The starting design was a 118-residue nanobody set against a largely helical surface of MntR, a transcriptional regulator from Alphaproteobacteria. All structures and binding effects described here were computed, not measured.

Target sequence: MSDGPESQADRFSKARSERASALLEDYTELIADLTDEHGEARLVDIARAMGIAHPTAAKAVSRLKREGLATSRPYRGVFLTEAGEAMAEKARIRHALVFDLLLAIGVPKEAAELDAEGIEHHVSDETLTAFEAFLRKG

Starting nanobody: EVQLVESGGGLVQPGRSLTLSCAASGFTIEYHDMGWYRQAPGKQRELVAAIIIRHPDYADSVKGRFTISRDNAKNSIYLQMNSLRPEDTALYYCAREVKIRGINLIVWGQGTQVTVSS

This is the structural model for those sequences.
């Protein structure tokens, strides 16, 4: 059996998997925020906030349920599990640290918003710890 | 259950100072974009100041006079308002703001009135 030079295909597959994981984090964060603002996270609101069709949002919610990150109940909308809440909290902390770090080093606010979304899922825990220490020192 | 409660508003003379407080419950403010908005009679609600961890952002009309701060241990933010002017008269709201794909999700407090009048 050949090992084959799978490194290019492996890197491509890993990048695809990382985008998929980032999307799960975005959904958990959105559901948490909708719940805080509206008391519930309805599928229609999820679809609107993500700029996607209702069937696409339904598919995403089904994946969240399969991953143990969300549940739903009739007439009550989508709810995060404890694991989903933990994922949403971690994503919020990461976003806040990256965004404020970019502002602190002089990136204009509009660019910092866009760039934070683009890079935040690729920042290691060690880097986030360093960002936080820098921001807290002042 | 997520709640923001403002306090510290009142009637003050021009040139004086006032400190607003906002106590948050149902969440911890530490990693949230927190801010102060105000709405004068007949006008739209406008951002006054915002802060995440370190970097404050201010409306041009209040730069140099107002200072936003946070105290994570008390789960609260503050607005120090110096050199108050009659045009600062408004209902001041505490807010927690999240931008997602260009959509703002905002939790509002009920507001505290600030009136600057001789």
């Amino acid at each position: 059996m050949s090992d084959g030079p799978e490194s290019q295909a492996d890197r491509f597959s890993k990048a695809r998997s990382e985008r998929a994981s980032a999307l799960l984090e975005d959904y958990t964060e959105l559901i948490a925020d909708l719940t805080d603002e509206h008391g519930e996270a309805r599928l229609v609101d999820i679809a609107r906030a993500m700029g996607i069709a209702h069937p696409t949002a339904a598919k995403a919610v089904s994946r969240l349920k399969r991953e143990g990150l969300a549940t739903s109940r009739p007439y009550r909308g989508v709810f995060l599990t404890e694991a989903g809440e933990a994922m949403a909290e971690k994503a919020r902390i990461r976003h806040a640290l990256v965004f404020d770090l970019l502002l602190a080093i002089g990136v204009p606010k509009e660019a910092a918003e866009l760039d934070a979304e683009g890079i935040e899922h690729h920042v290691s825990d060690e880097t986030l710890t360093a960002f936080e220490a820098f921001l807290r020192k002042g | 259950e997520v709640q923001l409660v403002e306090s510290g508003g009142g009637l003050v003379q021009p040139g004086r100072s006032l400190t607003l407080s906002c106590a948050a419950s149902g969440f911890t403010i530490e990693y949230h974009d927190m801010g102060w908005y105000r709405q004068a009679p007949g006008k739209q609600r406008e951002l006054v100041a915002a802060i995440i961890i370190r970097h404050p952002d201010y409306a041009d009309s209040v730069k140099g006079r107002f200072t936003i701060s946070r105290d994570n241990a008390k789960n609260s933010i503050y607005l120090q308002m110096n050199s108050l002017r009659p045009e600062d008269t408004a209902l001041y709201y505490c807010a927690r703001e999240v931008k997602i794909r260009g959509i703002n999700l905002i939790v509002w407090g009920q507001g505290t009135q600030v009136t600057v009048s001789s």

Numbering runs sequentially along each chain, not by an antibody scheme. In CDR1, Y31 lay against target I93, A96 and L97, while E30 paired with target R136. CDR2 gathered around target D100, which formed hydrogen bonds with its backbone. CDR3 made salt bridges from R96, K99 and R101 to target D36, E113 and D26, respectively. Each mutant was compared with the parent sequence, meaning the best design so far.

## Mutant 1: V98Q

For the V98Q variant, predicted binding to the target improved. Glutamine kept this CDR3 position's contact with target D33 and added a hydrogen bond to target R92. Its longer, polar side chain probably suited these charged neighbors better than valine. V98Q was carried forward.

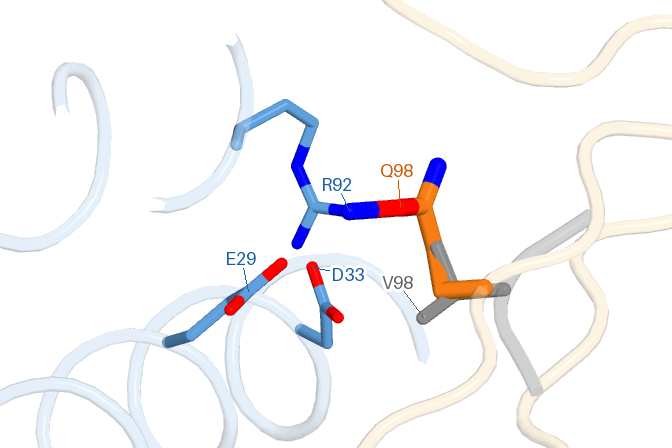
V98Q beside target E29, D33 and R92, with the old side chain gray, the new one orange and target residues blue. Throughout, dashed lines are the polar contacts of just the one model drawn; the text counts only contacts that most of the models share.

## Mutant 2: I52W and R101P

Probably, I52W with R101P left the binder holding the target far less tightly, although the model could not place it reliably. In the parent sequence, I52 rested against target A96, F99 and D100, and R101 paired with target D26. Tryptophan may have crowded CDR2, while proline removed a charge and may have distorted CDR3.

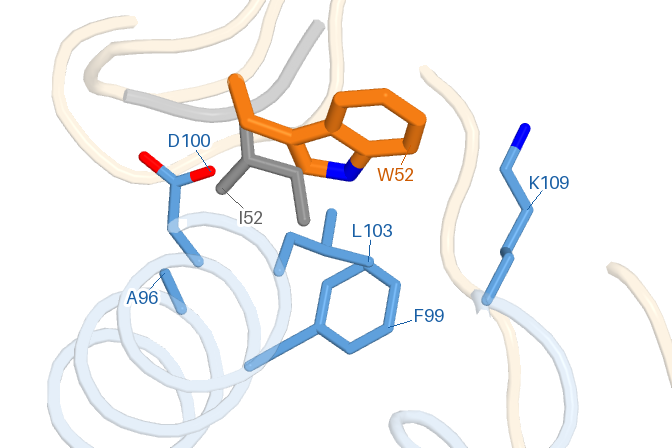
I52W with target A96, F99, D100, L103 and K109.

## Mutant 3: D33F and G102N

Our calculations indicated that D33F with G102N was roughly neutral toward complex formation. In CDR1, phenylalanine turned a marginal contact with target F99 into packing, while N102 in CDR3 only grazed target A49. Binder I53 lost contact with target A96, perhaps offsetting the gain. Neither substitution was kept.

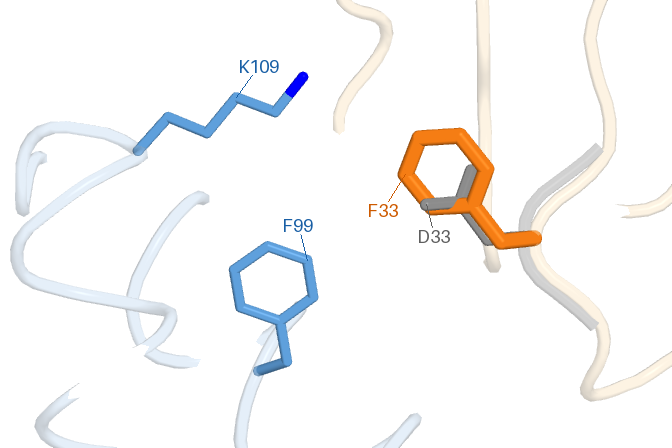
Binder D33F near target F99 and K109.

## Mutant 4: E30Q and G102A

Binding-wise, the variant with E30Q and G102A was predicted to be severely impaired. No dependable bound arrangement emerged, so explanations are tentative. E30Q removed the charge that paired with target R136. G102 had made no lasting contact, but alanine may have restricted the shape of CDR3.

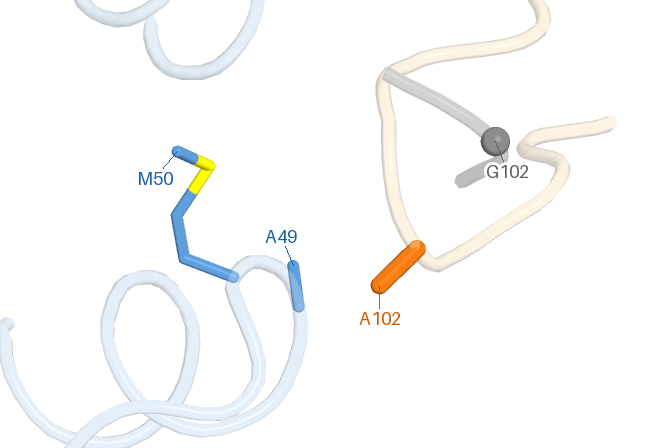
G102A, overlaid on the parent's pose, near target A49 and M50.

## Mutant 5: R54I and V107I

R54I and V107I in the binder were expected to raise affinity. In CDR2, I54 kept the backbone hydrogen bond to target D100 and lay against target L135 and R136, plausibly helped by removing a positive charge near that arginine. In CDR3, the larger I107 reached target D36 and E37, where valine had only brushed E37. Both were carried forward.

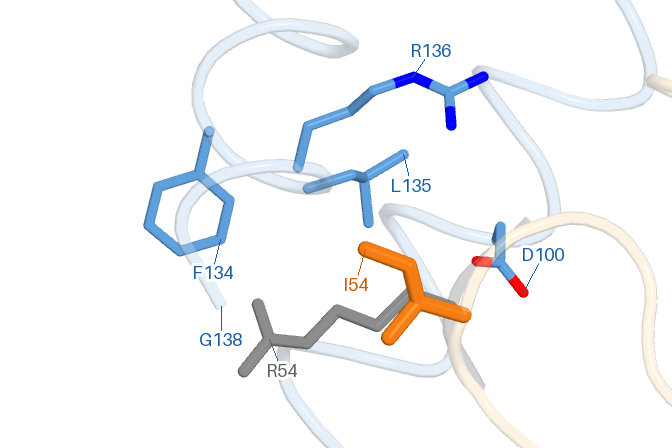
R54I with target D100, F134, L135, R136 and G138.

## Mutant 6: H55V and K99R

For the variant with H55V and K99R, modelled binding persisted about unchanged. V55 in CDR2 added contact with target A104 and kept the hydrogen bond to target D100, which came from the backbone. R99 in CDR3 preserved the salt bridge to target E113, suggesting that either basic residue served. The parent sequence stayed.

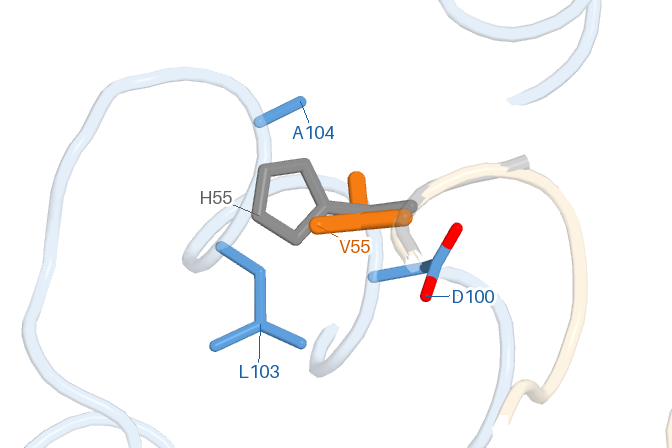
H55V beside target D100, L103 and A104.

## Mutant 7: Y31F and H32D

Y31F with H32D probably left binding much weaker, by a prediction that yielded no trustworthy placement. Phenylalanine lacked the hydroxyl with which Y31 could hydrogen-bond to target E132. Aspartate, despite its complementary charge, may have been too short to replace H32 against target R92. Either CDR1 substitution could have been responsible.

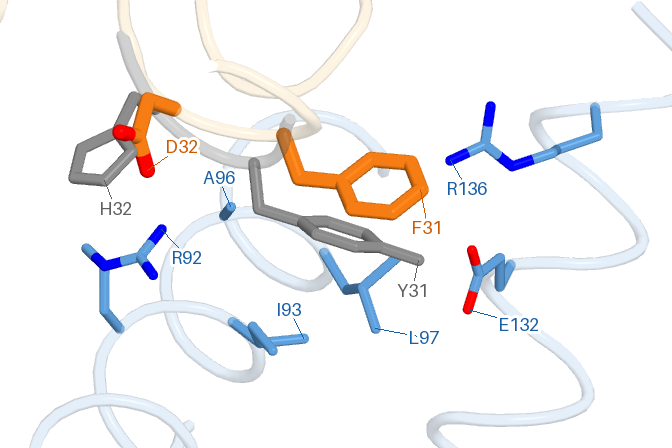
Y31F and H32D, overlaid on the parent's pose, with target R92, I93, A96, L97, E132 and R136.

## Mutant 8: I54R

Our calculations indicated that I54R disfavored complex formation. Arginine retained the backbone bond to target D100 and contact with target L135, but traded target R136 for G138, consistent with repulsion between arginines. This reversal isolated position 54 and supported keeping isoleucine.

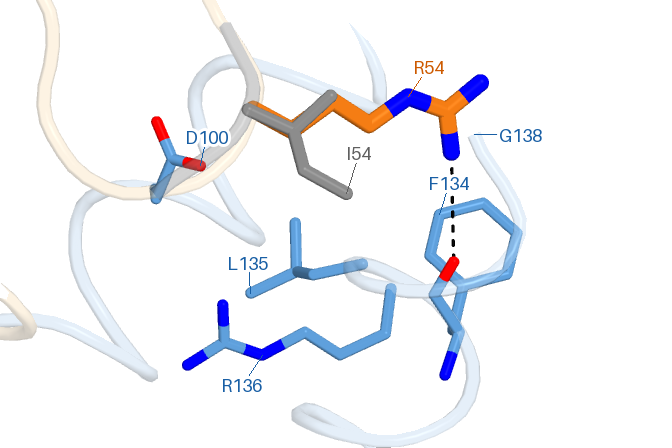
I54R with target D100, F134, L135, R136 and G138.

## Mutant 9: R101W and I107K

In predicted binding, the variant with R101W and I107K was greatly impaired. W101 still touched target D26 and M50 but lost the salt bridge and a backbone hydrogen bond to target E117. K107 found no stable partner, although isoleucine had contacted target D36 and E37. Nearby acids thus did not guarantee lysine a salt bridge.

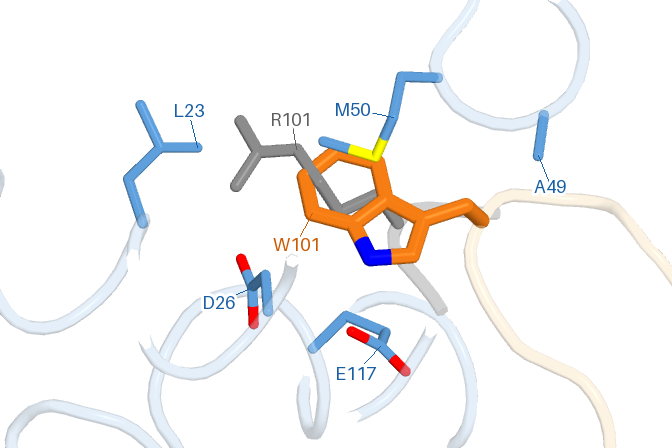
R101W among target L23, D26, A49, M50 and E117.

## Mutant 10: D33E and D57Y

D33E and D57Y in the binder were expected to increase affinity. In CDR2, tyrosine exchanged a salt bridge to target K109 for packing against target F99, L103 and K109, while binder E33 merely skimmed F99. Covering this hydrophobic patch plausibly explained the gain, though neither substitution was tested alone. Both entered the parent sequence.

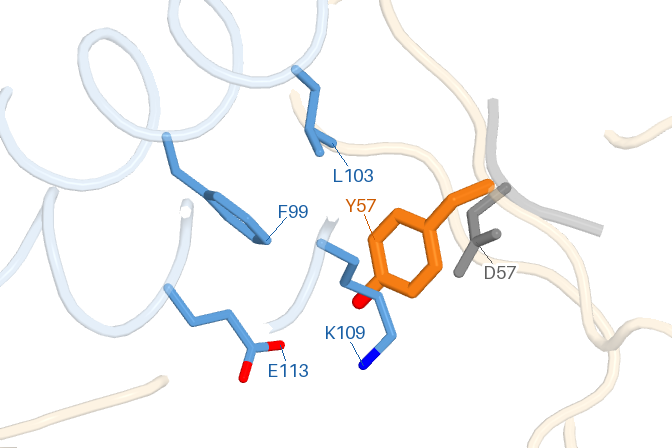
D57Y with target F99, L103, K109 and E113.

## Mutant 11: R96L and R101L

For the variant with R96L and R101L, computed binding deteriorated sharply. L96 lost the salt bridges to target D33 and D36. L101 still met target D26 and M50 but could not pair ionically with the aspartate. This acidic surface apparently favored positive charge at one or both CDR3 positions.

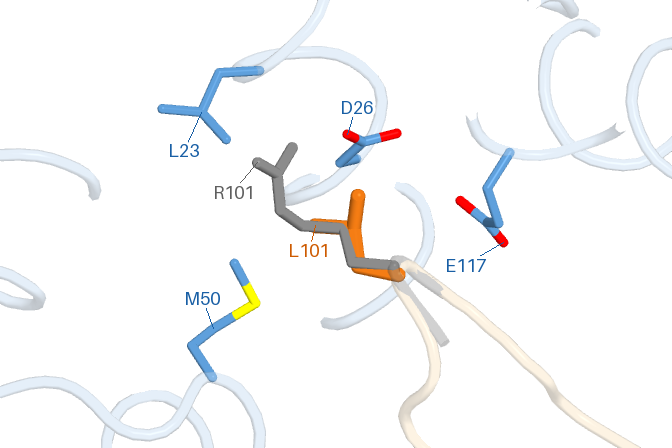
R101L among target L23, D26, M50 and E117.

## Mutant 12: H32E and Y57W

Probably, H32E with Y57W loosened the modelled binder's hold. E32 lost histidine's hydrogen bond to target R92 and scarcely contacted it, despite their opposite charges. W57 retained target K109 but lost F99 and L103, suggesting that the larger ring fitted that patch less well.

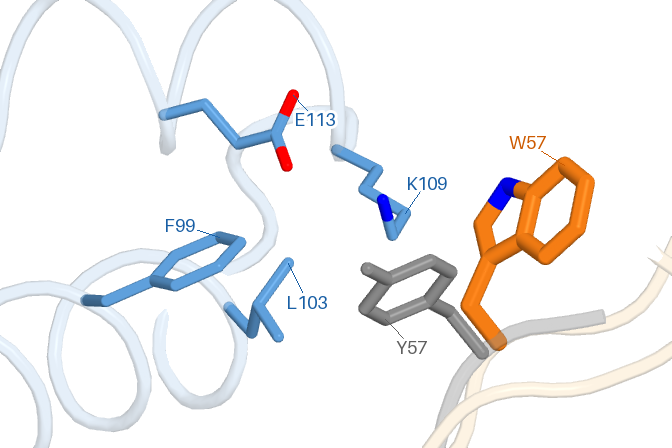
Y57W with target F99, L103, K109 and E113.

## Mutant 13: I100L

Our calculations indicated that I100L worked against complex formation. In CDR3, isoleucine had nestled against target D26, E29 and L30, whereas leucine missed E29. Because these side chains are isomers, the position of the branch probably mattered.

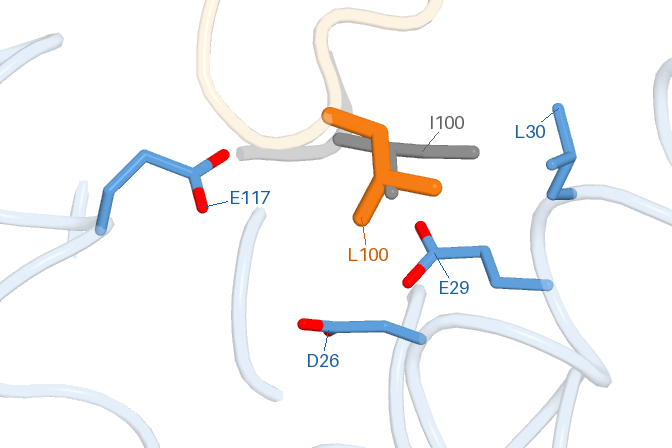
I100L beside target D26, E29, L30 and E117.

## Mutant 14: I53G

Binding-wise, the I53G variant was predicted to be badly impaired. Glycine gave up the packing against target A96 and L97 and the backbone bond to target D100. Binder E30 also lost its salt bridge to target R136, suggesting that a gap or added flexibility in CDR2 unsettled CDR1.

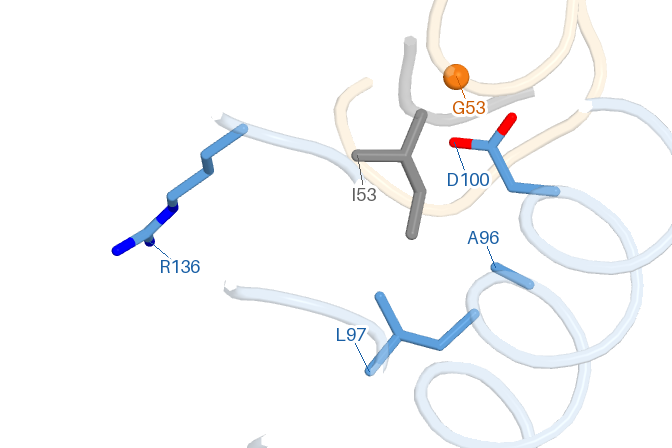
I53G with target A96, L97, D100 and R136.

## Mutant 15: E30D and Y31Q

E30D and Y31Q in the binder were expected to lower affinity. D30 kept its charge but lost the salt bridge to target R136. Q31 retained contact with target R92 and I93 but no longer met target E132. Both replacements may have lacked the necessary reach.

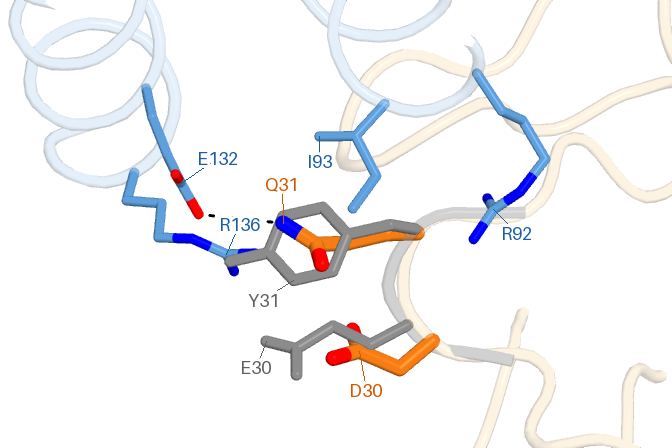
E30D and Y31Q with target R92, I93, E132 and R136.

## Mutant 16: I53K and Q98W

For the variant with I53K and Q98W, predicted binding deteriorated greatly. K53 gained a salt bridge to target E132 but lost target A96 and the backbone bond to D100. W98 left target R92 to lie along target E29, L30 and D33. Burying lysine, or the accompanying loss of CDR1 contacts with target R92 and R136, may have outweighed these gains.

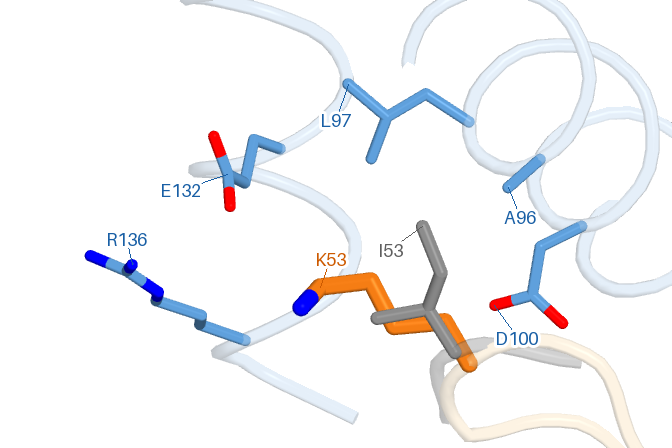
I53K with target A96, L97, D100, E132 and R136.

## The resulting design

The best design was mutant 10, which carried D33E, R54I, D57Y, V98Q and V107I. It was predicted to bind far better than the start, with a confidently modelled interface.

Final sequence: EVQLVESGGGLVQPGRSLTLSCAASGFTIEYHEMGWYRQAPGKQRELVAAIIIIHPYYADSVKGRFTISRDNAKNSIYLQMNSLRPEDTALYYCAREQKIRGINLIIWGQGTQVTVSS

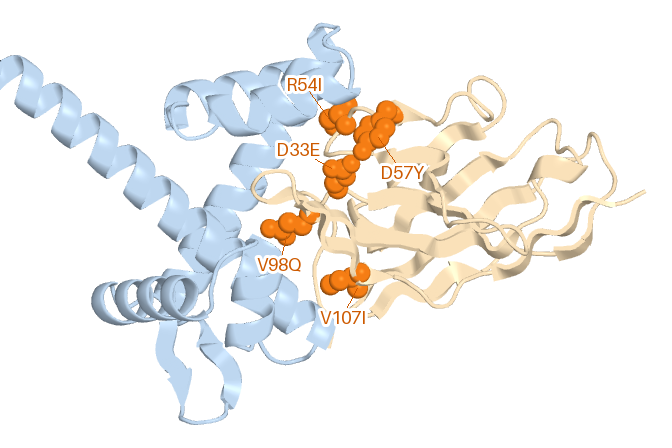
The final complex, with the target pale blue, the binder pale orange and side chains that differ from the start as orange spheres.

The predictions favored a hydrophobic CDR2, with isoleucines at 52 and 53 around target A96, isoleucine at 54 beside target L135 and R136, and tyrosine at 57 over target F99 and L103. Backbone hydrogen bonds tied this loop to target D100.

On either side, they favored polar groups with sufficient reach. In CDR1, E30, Y31 and H32 met target R136, E132 and R92, respectively. In CDR3, arginines at 96 and 101 and a basic residue at 99 met the target's acids, alongside glutamine at 98 for hydrogen bonding and isoleucine at 100 for shape.

The predictions argued against removing those arginines, placing glycine or lysine at binder position 53, making 32 acidic, or introducing tryptophan at 52, 57 or 98. Most of these warnings rested on paired substitutions, so the clearest preferences were those tested singly: binder I53, I54, Q98 and I100.